# Nanobody mutants against a ribonuclease P protein

The target is the ribonuclease P protein component from Alphaproteobacteria.

Target sequence: MKSEQDESGFEELEFFLSKITKRSDYVKASRGRYIKTSSLFLQKVKRNDKKIPRYGVTASKKIGTAVERNRAKRRIRHAIKEVLPKYGKNGYDYVVLATIKTNKVSWKTVLNDLEKAFREIK

Starting nanobody, numbered sequentially along the chain: EVQLQESGGGLVQAGGSLRLSCAASGSTISGYLAGWYRQAPGKQREVVAVINIYGATNYVDSVKGRFTISRDNAKNTVYLQMNSLKPEDTAVYYCNVRLGRYGRPLEWGKGTLVTVSS

Predicted starting complex, target first:
């Protein structure tokens, strides 16, 4: 049984969480603004609407196996739940790319890098 | 150390309007995600509206177009403008903010009762 703290800690964050579902929207984000950090890349692109921010997660094939890529994506999704609701702007799509370092650094580093990326991306 | 005080509730006829206020003391709340929540008798508390540090907002579907969340950082206050009220909106309304990186909400206050009569 999951603890009530874990579920209530993410309740309003899920309210802001909307996923990018189309491959073409991932491609558009890859051509937008970007920022590199030690453990991840963040991409940002403006949509033509004012709806809530959306997110996508990708992983470099260089990370390794599907298991390793899925672990890296899971670490990033957890970090997005903490960061996107605070710093996401309406009308924007955000894609976070896991790199070979995403699994090699601490969770605190992934979280700090993502927060810095959201604060600094132009 | 942040304390929140909800106010502005009351009895109103269907179709009417109310403005709820959430005044913060002890520290500023301008840098945090803020929200309004409600709990009807016998139901679980649900999120109604949220606003982030850059002014991005979202609403539960049942209130879209009728309710507007806003914040006045100079007054350290978050508002919920509630128009076209329906009996289904009857509930105790609470505000909260997420402090810190992990976003855990503050202890819930007493809230403010909104009763919408037909």

All structures and binding changes here are computed, reflecting how a structure prediction model judges each mutant's interface, and none is measured.

## The CDR loops and the target's helices

Arg98Gly, in CDR3, is predicted to be tolerated. Arg98 forms a salt bridge with the target's Glu12 and rests against Glu12 and Leu13, whereas glycine makes no lasting contact. The salt bridge therefore seems to contribute little in the starting pose. With nothing gained, the working design keeps Arg98.

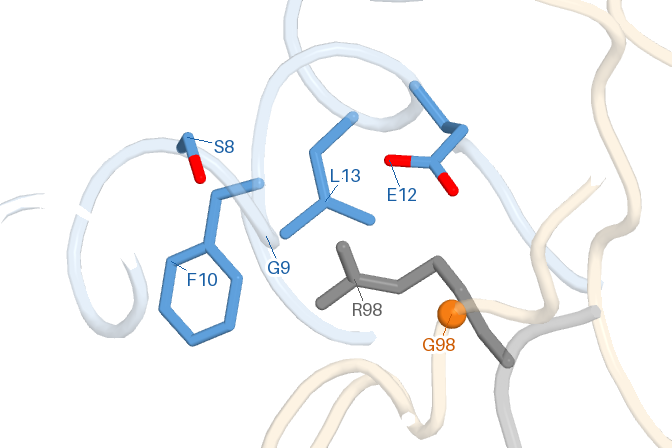
Arg98Gly near the target's Glu12 and Leu13, with the old side chain in gray, the new one in orange and target residues in blue. In every panel, a dashed line is a polar contact in that particular model; the discussion ignores those that don't recur across predictions.

The CDR2 mutation Tyr54Ile is predicted to be highly advantageous. Both side chains lie against the target's Tyr87 and Lys89, but the nanobody settles differently. Its Leu33 trades the target's Phe16 for Phe15, Pro85 and Lys86, while its Val47 and Val50 leave Phe15. A compact, branched side chain may allow a better seating than the long aromatic ring does. Ile54 joins the working design.

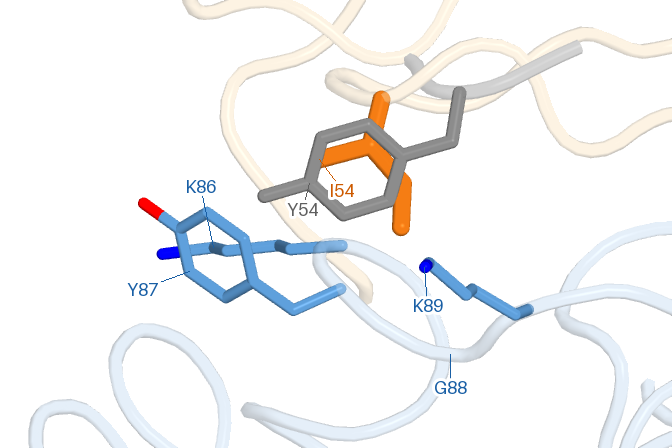
Tyr54Ile beside the target's Tyr87 and Lys89.

Leu99Ala, back in CDR3, is predicted to be damaging. Leucine only grazes the target's Lys86, and alanine actually gains a backbone hydrogen bond to it. However, the pose moves, separating the nanobody's Leu33 from the target's Pro85 and its framework Tyr37 from the target's Glu14. Leucine may help hold the loop in position, and it stays.

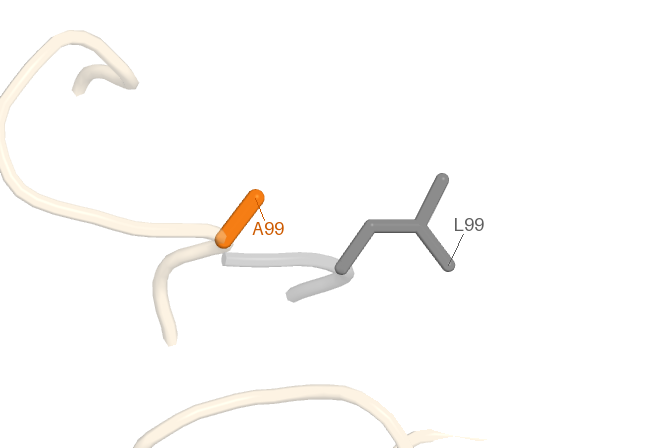
Leu99Ala, with no target residue near enough to be shown.

Together, Leu33Ile + Ile53Val + Ala56Ser are predicted to be advantageous. In CDR1, Ile33 keeps the target's Pro85 and Lys86 but lets go of Phe15. In CDR2, Val53 preserves isoleucine's contacts with the target's Lys86 and Tyr87, including a main-chain hydrogen bond to Lys86. Where Ala56 leans on the target's Lys89, serine touches Asn90 and hydrogen bonds to the backbone of Gly88 and Asn90. These bonds are a plausible source of the gain, though no single mutation can be credited. All three carry forward.

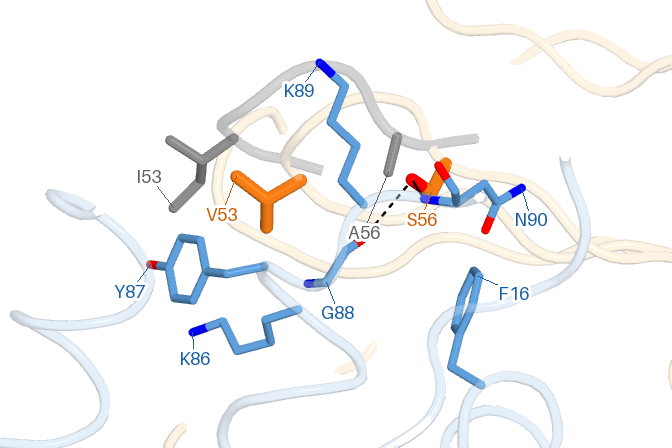
Ala56Ser and Ile53Val along the target's Lys86, Tyr87, Gly88, Lys89 and Asn90.

For Ser56Gly, the predicted effect is damaging. Glycine loses the hydrogen bonds to the target's Gly88 and Asn90, and merely brushes those residues and Phe16. This suggests that a small hydroxyl side chain suits the exposed backbone here, although glycine's flexibility could also hurt. Ser56 is retained.

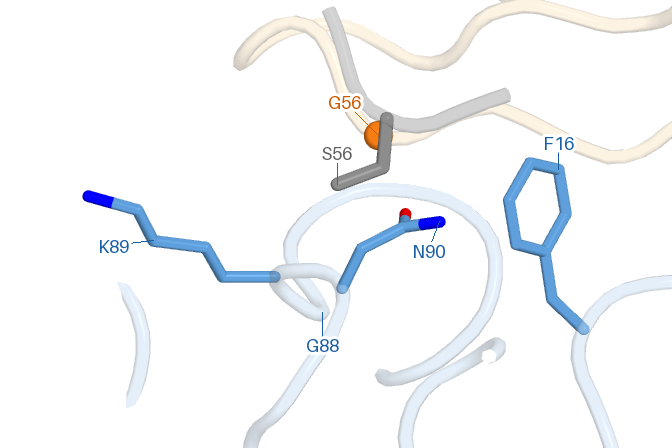
Ser56Gly near the target's Phe16, Gly88 and Asn90.

At the CDR3 tip, Arg101Phe is predicted to be advantageous. Arginine hardly reaches the target's Glu82. Phenylalanine nestles against the target's Gly9, Leu13, Phe16 and Pro85, and its backbone hydrogen bonds to Glu82. This largely nonpolar patch probably suits a ring better than a charged group. As the pose adjusts, the nanobody's Ile33 meets the target's Phe16, and Glu82 gains a backbone hydrogen bond from the nanobody's Tyr102 and a salt bridge from its Arg104. The working design takes Phe101.

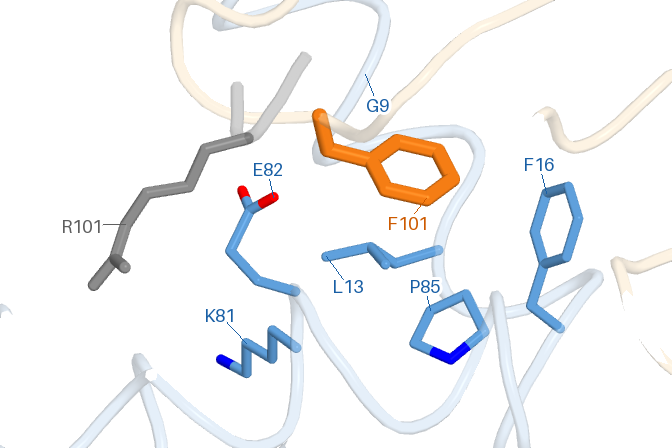
Arg101Phe among the target's Gly9, Leu13, Phe16, Glu82 and Pro85, with the earlier nanobody overlaid on the new pose.

Enlarging that ring with Phe101Trp is predicted to be tolerated. Tryptophan loses the target's Gly9 but holds Leu13, Phe16, Pro85 and the bond to Glu82. The patch appears to accept either aromatic, with no reward for extra size, so Phe101 remains.

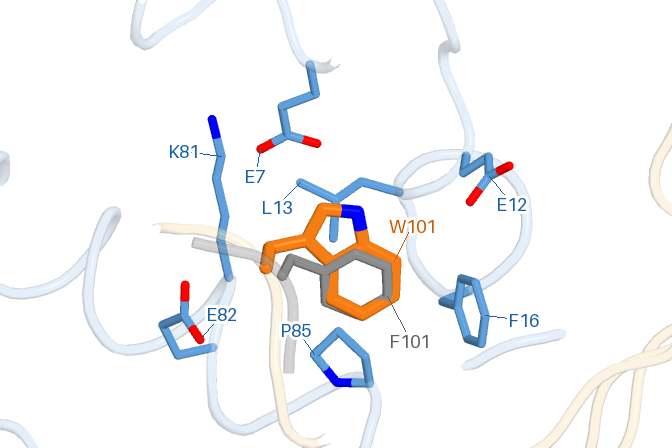
Phe101Trp beside the target's Leu13, Phe16, Glu82 and Pro85.

## CDR2 and the target's Lys86 to Asn90 stretch

Thr57Tyr is predicted to be damaging. Either residue hydrogen bonds through its backbone to the target's Asn90, so the local contacts do not explain the result. Farther away, the nanobody's Arg104 loses its salt bridge to the target's Glu82, which may contribute. The working design keeps Thr57.

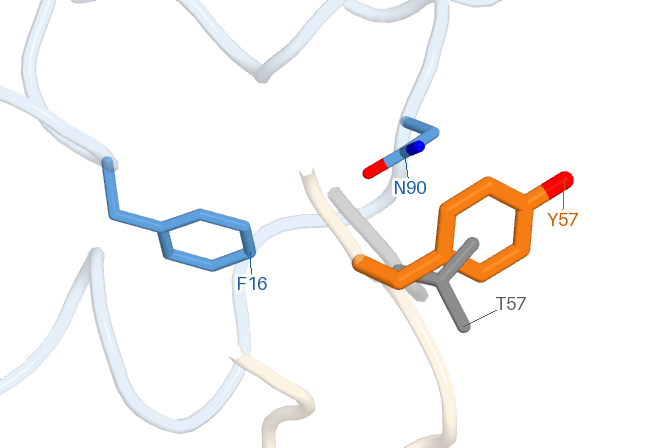
Thr57Tyr near the target's Phe16 and Asn90.

A severely damaging effect is predicted for Val53Tyr. Tyrosine retains valine's main-chain bond and its contacts with the target's Lys86 and Tyr87, yet the nanobody shifts. Its Ile33 and Phe101 both leave the target's Phe16, and Phe101 also leaves Gly9. The ring seems too bulky for the existing pose, and the mutation is dropped.

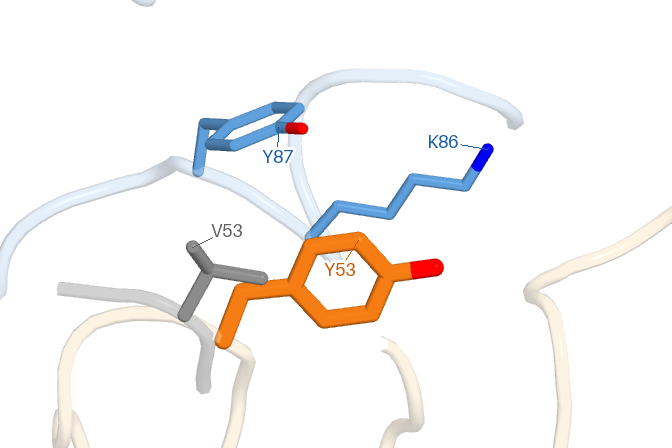
Val53Tyr against the target's Lys86 and Tyr87.

Thr57Ile is predicted to be tolerated. The backbone bond to the target's Asn90 persists, so threonine's hydroxyl looks dispensable. Isoleucine and threonine both branch at the beta carbon, which might support the local backbone shape better than tyrosine does. Thr57 stays in place.

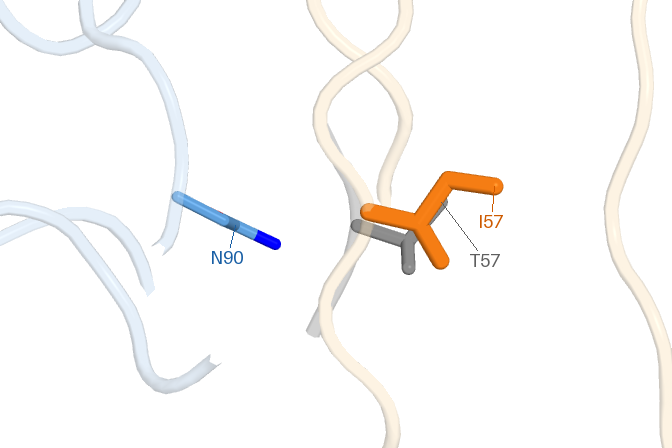
Thr57Ile next to the target's Asn90.

Despite its similar shape, Asn52Asp is predicted to be severely damaging. Asn52 touches the target's Lys86 and hydrogen bonds to the backbone of Pro85, Lys86 and Gly88. With aspartate, the model cannot place the nanobody with confidence, so no new contacts can be read. The likely reason is that asparagine's amide donates hydrogen bonds to backbone carbonyls, which a carboxylate cannot do. Asn52 is kept.

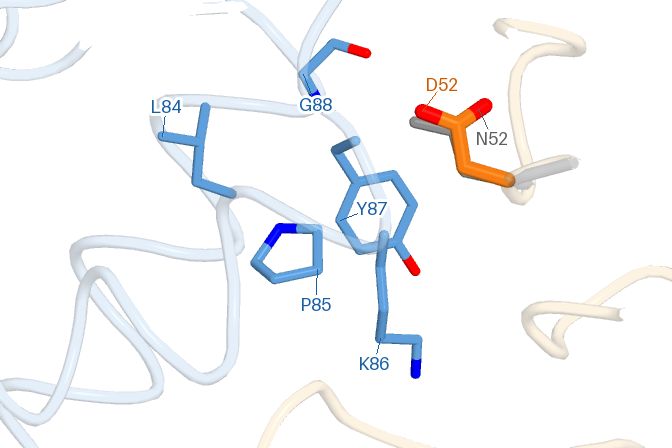
Asn52Asp near the target's Pro85, Lys86 and Gly88, with the mutant overlaid on the working design's pose.

## Around the target's Glu82, Pro85 and Phe16

In CDR3, Arg104Gly is predicted to be damaging. The salt bridge to the target's Glu82 disappears, and glycine offers no stable contact in its place. The pose slips, pulling the nanobody's Ile33 off the target's Phe16 and its Phe101 off Gly9. Its Leu99 also loses the backbone bond it now makes to the target's Lys86. This charge pair appears to help anchor the loop, so Arg104 remains.

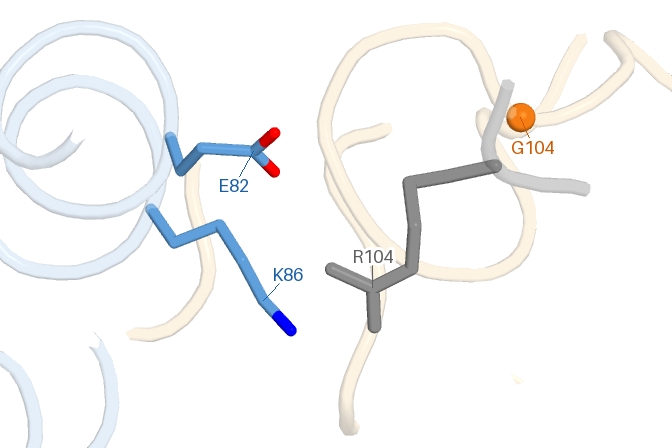
Arg104Gly near the target's Glu82 and Lys86.

The CDR1 mutation Ile33Tyr is predicted to be damaging. Tyrosine reaches the same target residues as isoleucine: Phe16, Pro85 and Lys86. But the pose changes, and the nanobody's Phe101 loses the target's Gly9, Phe16 and Pro85. The larger side chain probably competes with Phe101 for the same surface. Ile33 is retained.

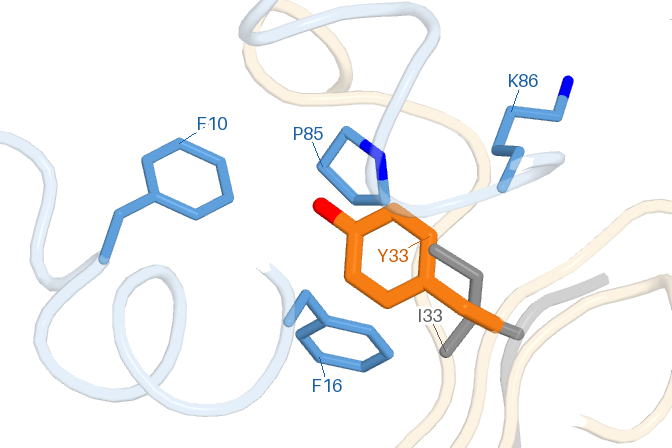
Ile33Tyr beside the target's Phe16, Pro85 and Lys86.

For Asn52Leu, in CDR2, the prediction is severely damaging. No reliable pose emerges. Leucine is close to asparagine in size, but its side chain cannot hydrogen bond to the target's Pro85, Lys86 or Gly88 backbone. Since an uncharged replacement fails as aspartate does, the missing amide is the simplest explanation for both. The working design keeps Asn52.

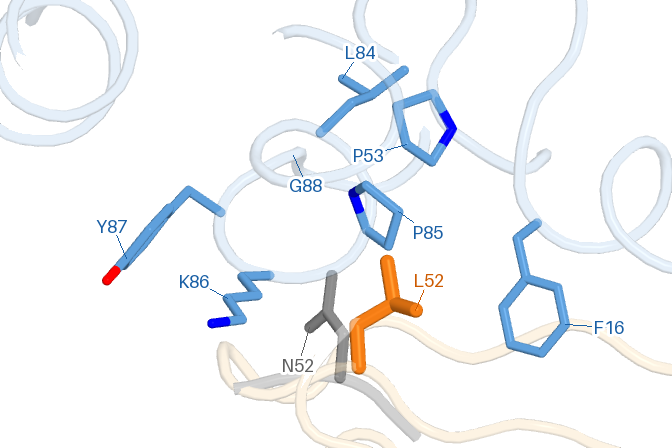
Asn52Leu near the target's Pro85, Lys86 and Gly88.

Val50Leu + Tyr102Asn + Gly103Ala are predicted to be damaging as a set. In CDR2, Leu50 keeps valine's contacts with the target's Phe15 and Phe16 and adds Glu12. In CDR3, Asn102 gives up tyrosine's contact with the target's Phe10 and its backbone bond to Glu82, which it now only skims. Position 103 makes no lasting contact as glycine or alanine. The nanobody's Ile33 and Phe101 also leave the target's Phe16. Losing Tyr102 could explain the decline, but the three effects cannot be separated, and none of the mutations is kept.

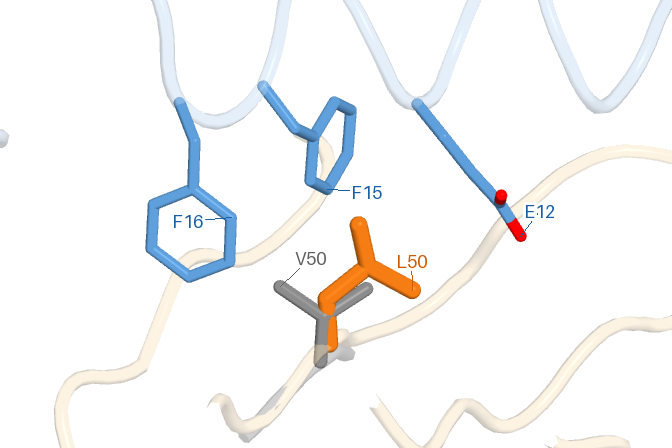
Val50Leu beside the target's Glu12, Phe15 and Phe16.

Val53Trp, in CDR2, is predicted to be severely damaging. Tryptophan keeps the main-chain bond to the target's Lys86 and the contact with Tyr87, but no longer rests against Lys86. In the shifted pose, the nanobody's Leu99 loses its bond to Lys86, and its Phe101 leaves the target's Gly9 and Phe16. As with tyrosine, bulk here seems to unseat CDR3. Val53 stays.

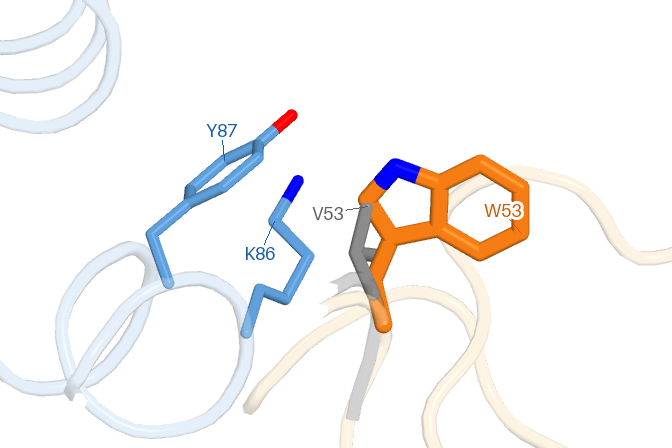
Val53Trp against the target's Lys86 and Tyr87.

## The whole interface

The best design carries Leu33Ile + Ile53Val + Tyr54Ile + Ala56Ser + Arg101Phe. It has a confidently modelled interface and is predicted to bind far better than the starting nanobody.

Final sequence: EVQLQESGGGLVQAGGSLRLSCAASGSTISGYIAGWYRQAPGKQREVVAVINVIGSTNYVDSVKGRFTISRDNAKNTVYLQMNSLKPEDTAVYYCNVRLGFYGRPLEWGKGTLVTVSS

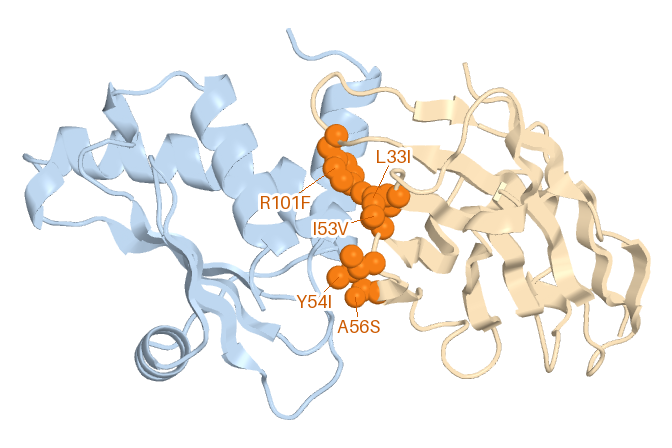
The final complex, with the target in pale blue, the nanobody in pale orange and the side chains that differ from the start as orange spheres.

The predictions favor a binder that hydrogen bonds to the target's backbone from Pro85 to Asn90, using an amide at nanobody position 52 and a small hydroxyl at 56. Beside these, compact branched side chains at 53 and 54 suit the target's Tyr87, while position 57 accepts threonine or isoleucine.

They also favor covering the target's Leu13, Phe16 and Pro85 with an aromatic at nanobody position 101, flanked by an aliphatic residue at 33. Leu99 and Arg104, the latter paired with the target's Glu82, appear to steady this arrangement. Val50 and Tyr102 are worth keeping on weaker evidence, and Arg98 seems optional, at least in the starting pose.

The changes to avoid are aspartate or leucine at 52, large aromatics at 33, 53, 54 or 57, and trimming the side chains at 56, 99 or 104. A bulkier residue can keep its own contacts and still weaken predicted binding, apparently by displacing the rest of the interface.